Interviewer: A lone glutamate sits among the aromatic rings of this site, on a BrnT family toxin from Treponema. The binder is a nanobody, and both chains are numbered sequentially.

The target sequence is: MGKTVIHGNFEWDSDKAETNKKKHGIAFEEILPMFYSPLFWEQLDTAHSTAEETRYWGIARINGFVVVVCNYMEKKRIRIISARISTKEEERRYEEWCKQFYR

The starting nanobody is: QVQLQESGGGLVQPGGSLRLSCTASESLSRLKTIGWYRQISGKERELVARIFIRLGLIDYSDSVKGRFTITRDNTKNTVYLQMNSLKRGDTAVYYCNAAIQTPSSLRDIWGQGTQVTVSS

Predicted starting complex, target first:
């Protein structure tokens, strides 16, 4: 386990950030603006939540990609656990959801 | 469903202050966002300030940073916009806005608007 990196309203484990970059090609610093998107879609991650950590999947388009981020609230900061590019099916569902918002 | 009720608008001199209130008819925890937009006469509505409820993030437009502060009181289902150092360019109708996310939709809820006039 690495150190907790604090970056404004966000935090993450340094070792997890490095692993995530190697595995998924995403640096956590690069996707933080997605959380401020009015089209940031989020859903409770019932499969990975515990009594101590209520985890969420967040999804939004950022820098031309649709990104899925696993996160939870650690006190007043958002703790990022992982981030990856969406699957094609996730992207299609997300874009369909966005079109219904504008209707 | 969810309804928003605004109050606190009025007439004030440049450099003055006002506080707007917006009360939701249901718990704020049901909302994705809540905040304020404004419409300056002849222009489109623009964001002023918004809170992302679960995330605790606050987003301010550049034109109000340092002068306006958004806060919330979860026990009263109310958000406040403290507007300090008001300028004539802040004259607008201010609207409370909330967004509700479901798996299939995102819906905007708007208040009726309250007039803020900054004039000497």
């Amino acid at each position: 386990m690495g150190k907790t990196v604090i970056h404004g309203n966000f935090e993450w484990d340094s070792d997890k950030a490095e692993t995530n970059k190697k595995k998924h090609g995403i640096a956590f610093e690069e996707i933080l603006p997605m959380f401020y998107s009015p089209l940031f879609w989020e859903q409770l991650d019932t499969a990975h939540s515990t009594a101590e950590e209520t985890r969420y999947w967040g999804i939004a388009r950022i820098n031309g990609f649709v990104v899925v981020v696993c996160n939870y609230m650690e006190k007043k900061r958002i703790r990022i656990i992982s981030a990856r590019i969406s699957t094609k099916e996730e992207e299609r569902r997300y874009e369909e959801w966005c079109k219904q918002f504008y209707r | 469903q969810v309804q928003l009720q605004e109050s606190g608008g009025g007439l004030v001199q440049p450099g003055g202050s006002l506080r707007l209130s917006c009360t939701a008819s249901e718990s704020l925890s049901r909302l994705k966002t809540i905040g304020w937009y404004r419409q300056i006469s002849g222009k489109e509505r623009e964001l002023v300030a918004r809170i992302f409820i679960r995330l605790g993030l606050i987003d301010y437009s550049d034109s109000v940073k340092g002068r306006f502060t958004i806060t919330r009181d979860n026990t009263k289902n109310t958000v406040y916009l403290q507007m300090n150092s008001l300028k004539r360019g802040d004259t607008a109708v201010y609207y409370c806005n909330a967004a509700i996310q479901t798996p299939s939709s995102l819906r905007d809820i708007w208040g009726q608007g309250t007039q803020v006039t900054v004039s000497s």

How does the nanobody meet that glutamate?

Designer: Its R54, in CDR2, forms a salt bridge with the glutamate, the target's E42. The rest of CDR2 covers a hydrophobic patch around the target's F35, while CDR3 reaches the target's W41, W97 and F101. Every structure and outcome here is computed, with no binder made or measured.

Interviewer: Each variant is built on the best design so far, the incumbent, and compared with it. What happens with R54T in CDR2 and D108L in CDR3?

Designer: Predicted binding is greatly reduced, and no reliable pose emerges. Besides its salt bridge, R54 lies against the target's Y56 and hydrogen-bonds to N71, while the binder's D108 touches the target's F101. Threonine lacks arginine's reach and charge, a plausible cause, though either substitution could be responsible.

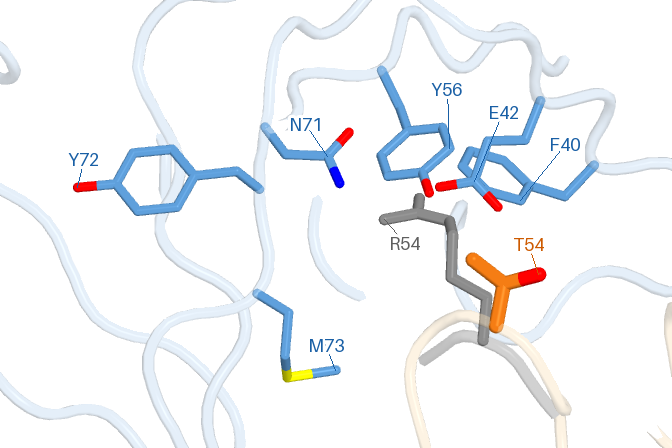
R54T near the target's E42, Y56 and N71, with the old side chain gray, the new one orange and target residues blue. Each close-up shows one of several predicted models, with close polar atoms joined by dashes; a bond that most other predictions lack is treated as absent in the text.

Interviewer: What about L55M in CDR2 with A99L in CDR3?

Designer: The modelled interaction gets stronger, and this becomes the incumbent. M55 keeps leucine's contacts with the target's F35, F40 and I78. L99 reaches the target's P38 and F101, where alanine has no steady contact. The binder's K32 and F52 also gain contacts with the target's P38 and S37, respectively. Fuller hydrophobic packing probably helps, but the substitutions share the credit.

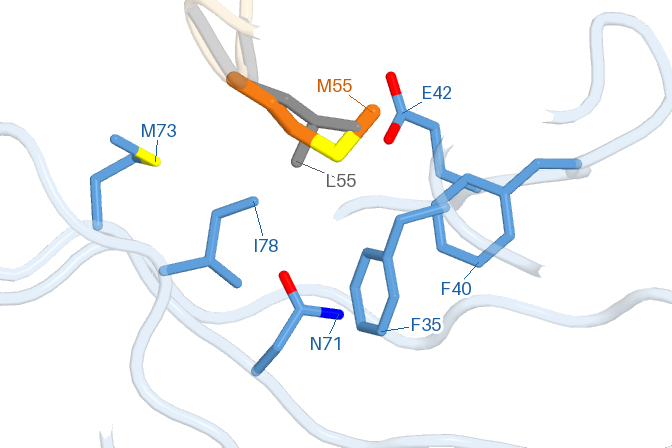
L55M beside the target's F35, F40 and I78.

Interviewer: And R50L, at the start of CDR2?

Designer: Predicted binding is essentially unchanged, so the incumbent stays. R50 rests on the target's P38, and leucine finds no lasting partner. Meanwhile, the binder's Y37 and N97 gain hydrogen bonds to the target's R103, which may offset the loss.

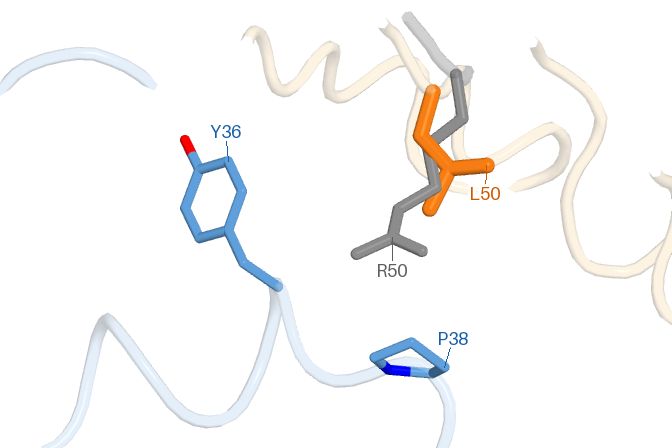
R50L near the target's Y36 and P38.

Interviewer: Suppose CDR2 takes F52N and M55L.

Designer: That variant is predicted to bind worse. F52 lies against the target's Y36 and S37, whereas asparagine only grazes F35. L55 keeps methionine's partners, but the binder's K32 loses the target's P38, and its Q101 and S105 lose the target's W97. A small polar amide probably replaces the ring poorly, although the return to leucine may contribute.

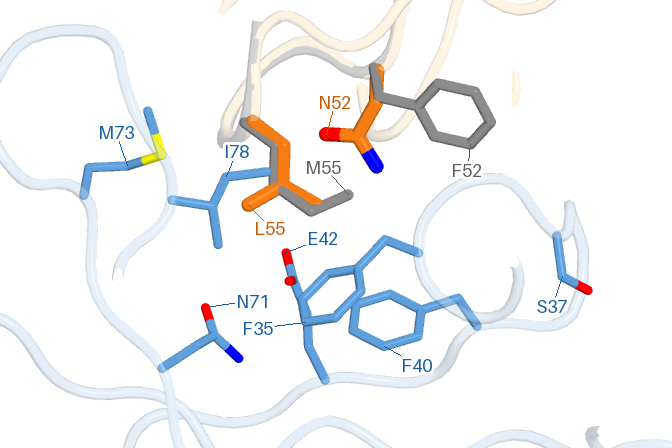
M55L and F52N with the target's F35, S37, F40 and I78.

Interviewer: How do two isoleucines fare, M55I and L57I?

Designer: They are computed to be highly unfavorable. Position 55 loses the target's F40. L57 nestles among the target's N9, F10, F35, Y36 and I78, and isoleucine keeps only N9 and Y36. Isoleucine branches right beside the backbone, so I suspect its shape fits this patch badly despite being hydrophobic.

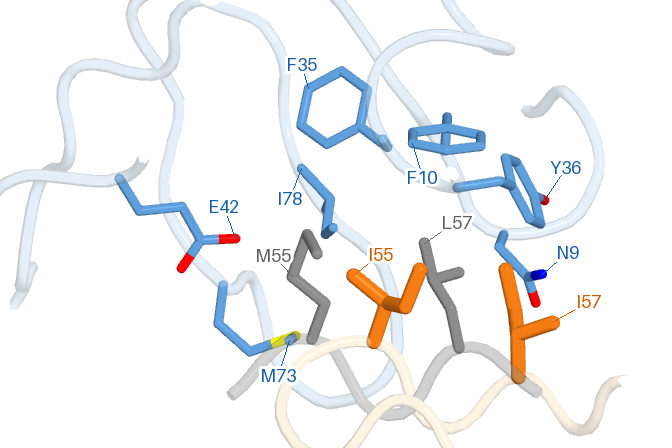
L57I and M55I among the target's N9, F10, F35, Y36 and I78.

Interviewer: What does R54V do alone?

Designer: It is predicted to be severely damaging, leaving no dependable pose. Valine can supply neither the salt bridge to the target's E42 nor the hydrogen bond to N71. This isolates position 54, and together with the threonine variant it suggests that the site needs arginine's length and charged tip.

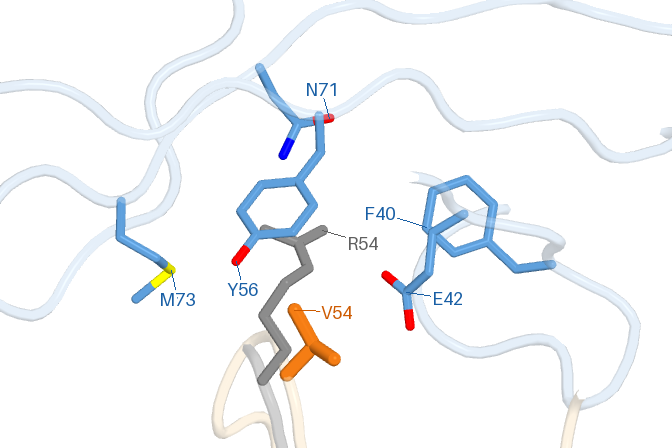
R54V facing the target's E42, Y56 and N71.

Interviewer: In CDR3, what comes of P103D with S105Y?

Designer: Predicted binding is improved, and both are carried forward. S105 makes a backbone hydrogen bond to the target's W97; tyrosine instead lays its ring against Q100 and Y102. The binder's L106 also gains a backbone hydrogen bond with that Y102. Position 103 only skims the target's W41 and W97, with aspartate brushing Q43 too. The ring looks the likelier contributor, but this pair cannot settle that.

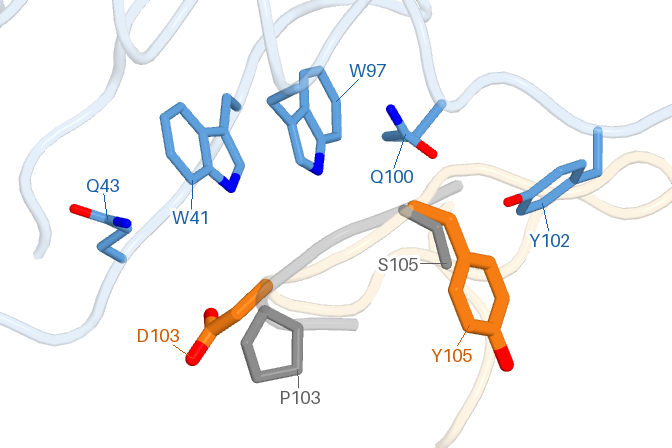
S105Y and P103D near the target's W41, Q43, W97, Q100 and Y102.

Interviewer: Take F52L in CDR2 and L99P in CDR3.

Designer: The modelled interaction gets much weaker, with no trustworthy pose. The incumbent's F52 covers the target's Y36 and S37, and its L99 spans P38 and F101. Leucine offers less flat surface than phenylalanine, and proline restricts the backbone and removes its amide hydrogen. Either could upset the fit.

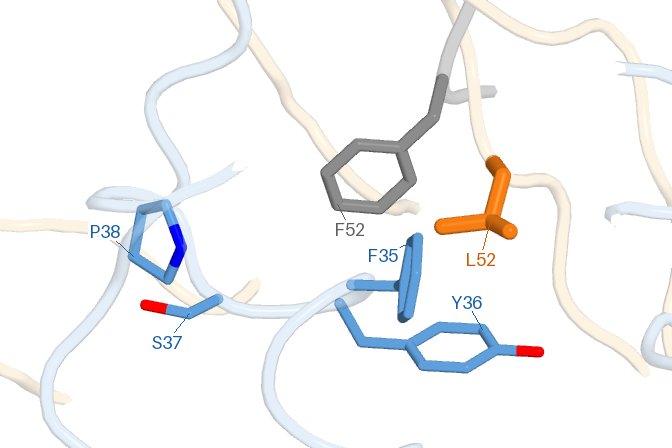
F52L beside the target's F35, Y36, S37 and P38.

Interviewer: What about lengthening a CDR3 acid with D108E?

Designer: This is predicted to be advantageous, giving a new incumbent. By this stage D108 touches the target's F101, forms a salt bridge with R103 and shares a backbone hydrogen bond with Y102. Glutamate retains only the backbone bond, so the contacts don't explain the gain.

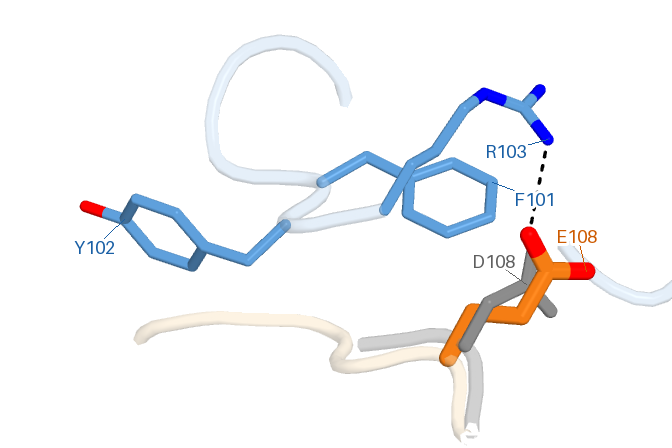
D108E near the target's F101, Y102 and R103.

Interviewer: And another acid in that loop, Y105D?

Designer: Predicted binding is reduced. Tyrosine rests against the target's Q100 and Y102, while aspartate makes only glancing contact with W97 and Q100. Since nothing else is substituted, this supports a real role for the ring's broad surface.

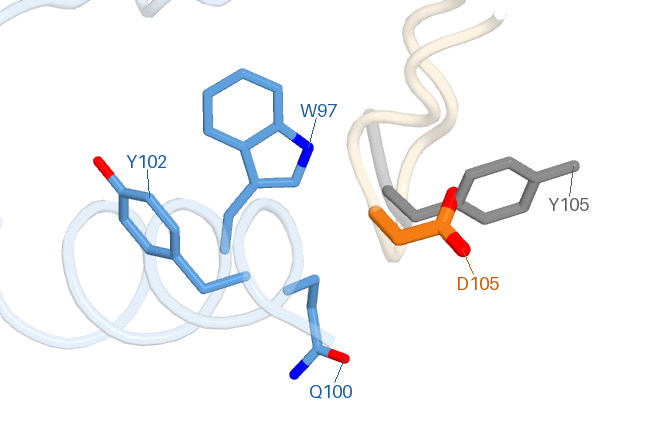
Y105D with the target's W97, Q100 and Y102.

Interviewer: Staying in CDR3, how do Q101M and L106I turn out?

Designer: The variant is predicted to bind far worse. The binder's Q101 contacts the target's W41 and W97 and hydrogen-bonds to the backbone of E42; methionine, lacking the amide, keeps only W97. I106 still touches the target's W97 and F101 but loses leucine's backbone hydrogen bonds with Q100 and Y102. Both positions give up polar links, and either loss may matter.

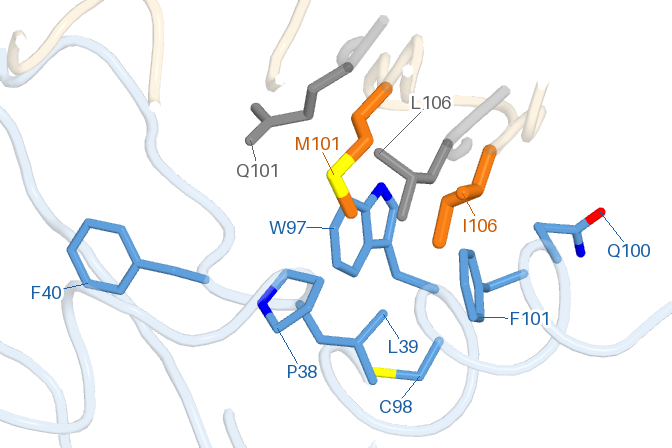
L106I and Q101M near the target's F40, W97, Q100 and F101.

Interviewer: What if L57T in CDR2 accompanies Y105Q in CDR3?

Designer: Predicted binding is sharply reduced, and the nanobody has no convincing placement. Threonine is smaller and more polar than the leucine beside the target's F10, F35 and I78. Glutamine removes the ring that meets the target's Y102. Packing plausibly suffers in both loops.

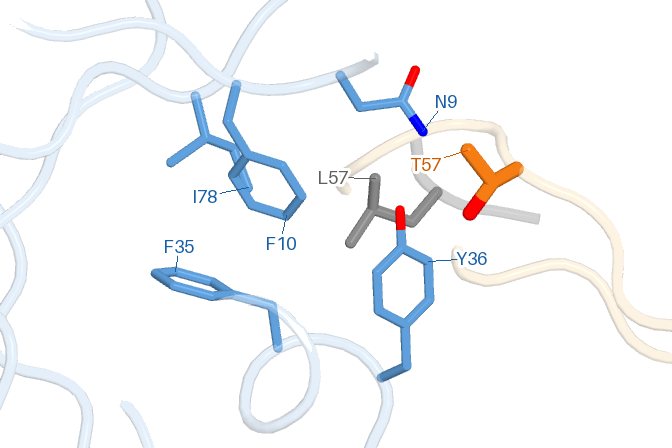
L57T among the target's N9, F10, F35, Y36 and I78.

Interviewer: And M55I by itself?

Designer: It is computed to be strongly unfavorable. Isoleucine keeps the target's F35 and I78 but trades F40 for M73, and the binder's L57 loses the target's F10. Leucine and methionine both reach F40, so branching near the backbone seems to misplace this side chain and disturb its neighbor.

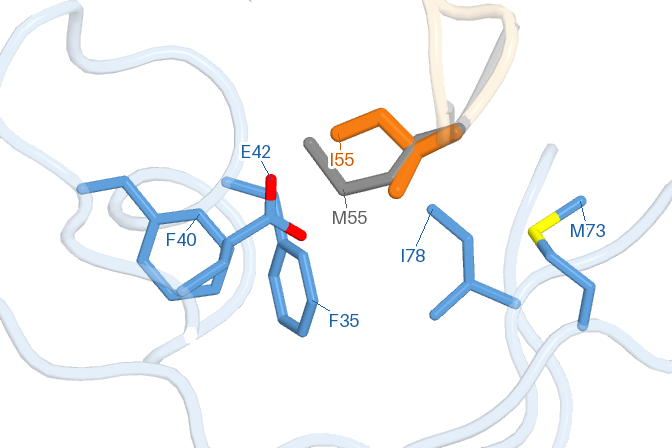
M55I near the target's F35, F40, M73 and I78.

Interviewer: What is the result of L57V with L99P?

Designer: The pair is predicted to be very damaging, and no pose is reliable. Valine may be too short for leucine's place among the target's F10, F35 and Y36. Proline replaces the leucine spanning the target's P38 and F101. L99P also appears in an earlier variant without a reliable pose, so I cannot single out valine.

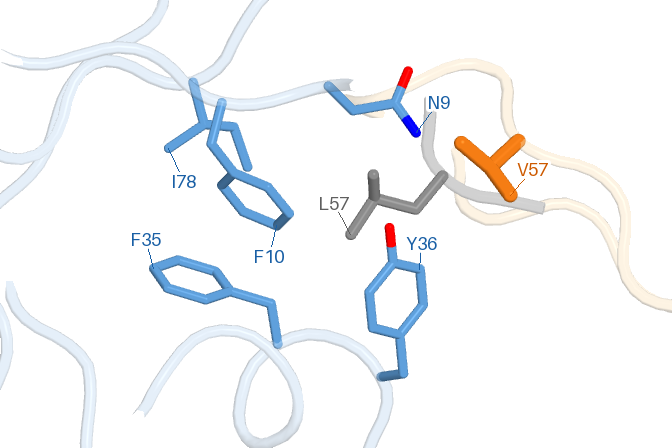
L57V with the target's N9, F10, F35, Y36 and I78.

Interviewer: How about Q101H and D103G in CDR3?

Designer: The modelled interaction gets far weaker. Histidine loses the target's W41 and the hydrogen bond to E42's backbone, only brushing W97. Glycine gives up aspartate's faint contacts. The binder's S104 gains a hydrogen bond to the target's Q100, but its T102 loses a backbone bond to W97. As with methionine, losing glutamine's anchor is a likely cause, though glycine may also loosen the loop.

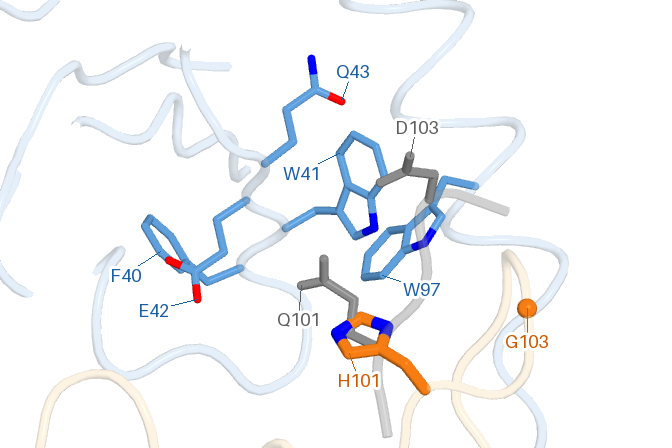
Q101H and D103G near the target's W41, E42, Q43 and W97.

Interviewer: And D103M with Y105K?

Designer: These are computed to be unfavorable. Methionine settles against the target's W41, which aspartate only skims. Lysine, however, loses tyrosine's hold on the target's Y102 and just grazes W97 and Q100. That resembles Y105D, so the lost ring probably outweighs anything methionine adds.

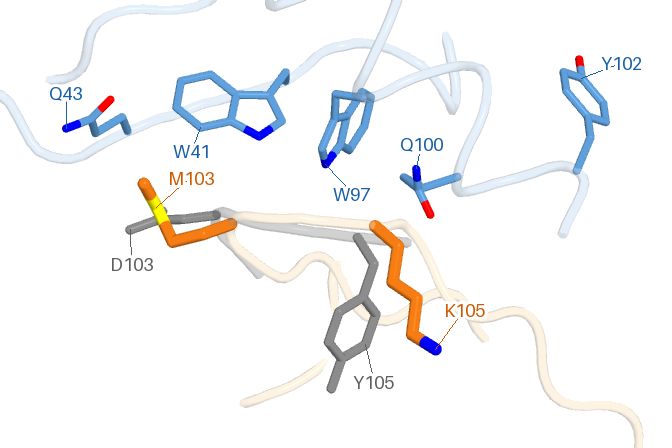
Y105K and D103M with the target's W41, W97, Q100 and Y102.

Interviewer: What happens with L57H in CDR2 and L106V in CDR3?

Designer: The nanobody is predicted to bind much worse and has no credible pose. Histidine brings a polar ring to the hydrophobic patch around the target's F35. Valine shortens the side chain lying against the target's W97 and F101. Both are plausible liabilities, and this variant doesn't separate them.

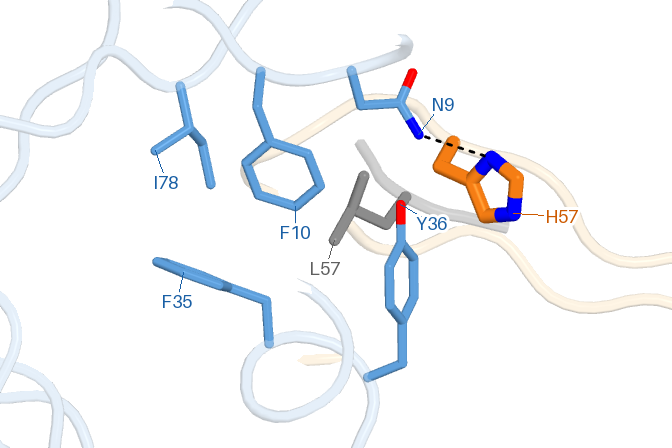
L57H among the target's N9, F10, F35, Y36 and I78.

Interviewer: And Y105N alone?

Designer: Predicted binding is reduced. Asparagine loses the target's Y102 and only brushes W97 and Q100, while the binder's T102 loses its backbone hydrogen bond to W97. Acidic, basic and neutral replacements now show a similar pattern, which points to the missing ring more than to charge.

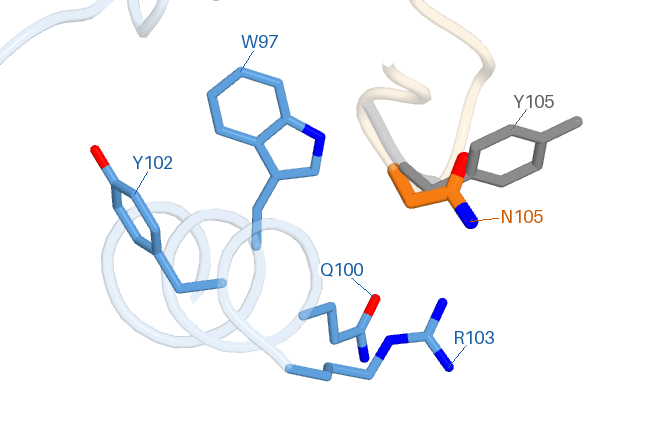
Y105N near the target's W97, Q100 and Y102.

Interviewer: Which design is best overall?

Designer: The one carrying L55M, A99L, P103D, S105Y and D108E. It is predicted to bind far better than the start, with a confidently modelled interface.

Its sequence is: QVQLQESGGGLVQPGGSLRLSCTASESLSRLKTIGWYRQISGKERELVARIFIRMGLIDYSDSVKGRFTITRDNTKNTVYLQMNSLKRGDTAVYYCNALIQTDSYLREIWGQGTQVTVSS

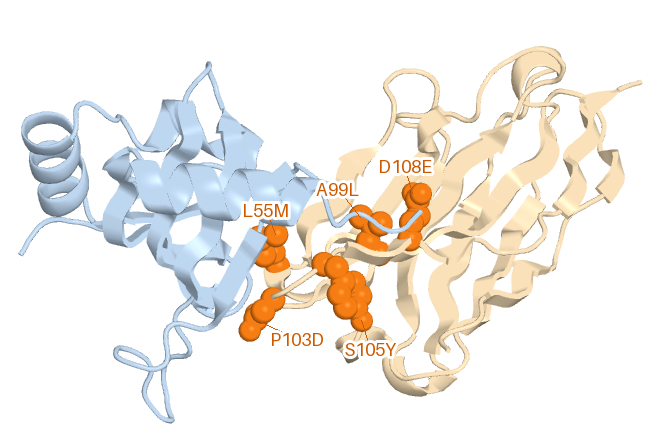
The final complex, with the target pale blue, the binder pale orange and side chains that differ from the start as orange spheres.

Interviewer: So what does this target want from a binder?

Designer: In CDR2, the predictions favor arginine at 54 for the target's E42 and N71, and methionine at 55 for F35, F40 and I78. They also favor phenylalanine at 52 and leucine at 57, although those are only replaced alongside other substitutions. In CDR1, K32 bonds to the target's F40 backbone and adds a salt bridge to E42, while position 50 in CDR2 tolerates leucine.

In CDR3, they favor tyrosine at 105 against the target's Y102 and, for unclear reasons, glutamate at 108. Paired substitutions point to leucines at 99 and 106 against the target's F101, and glutamine at 101 for E42's backbone.

The clearest things to avoid are a short, uncharged residue at 54, isoleucine at 55 and a small polar residue at 105. Proline at 99 and smaller, polar or differently branched residues at 57 are also suspect. Hydrophobicity alone seems insufficient here: the predictions favor side chains shaped to reach the target's rings while preserving the polar links to E42 and the backbone of Y102.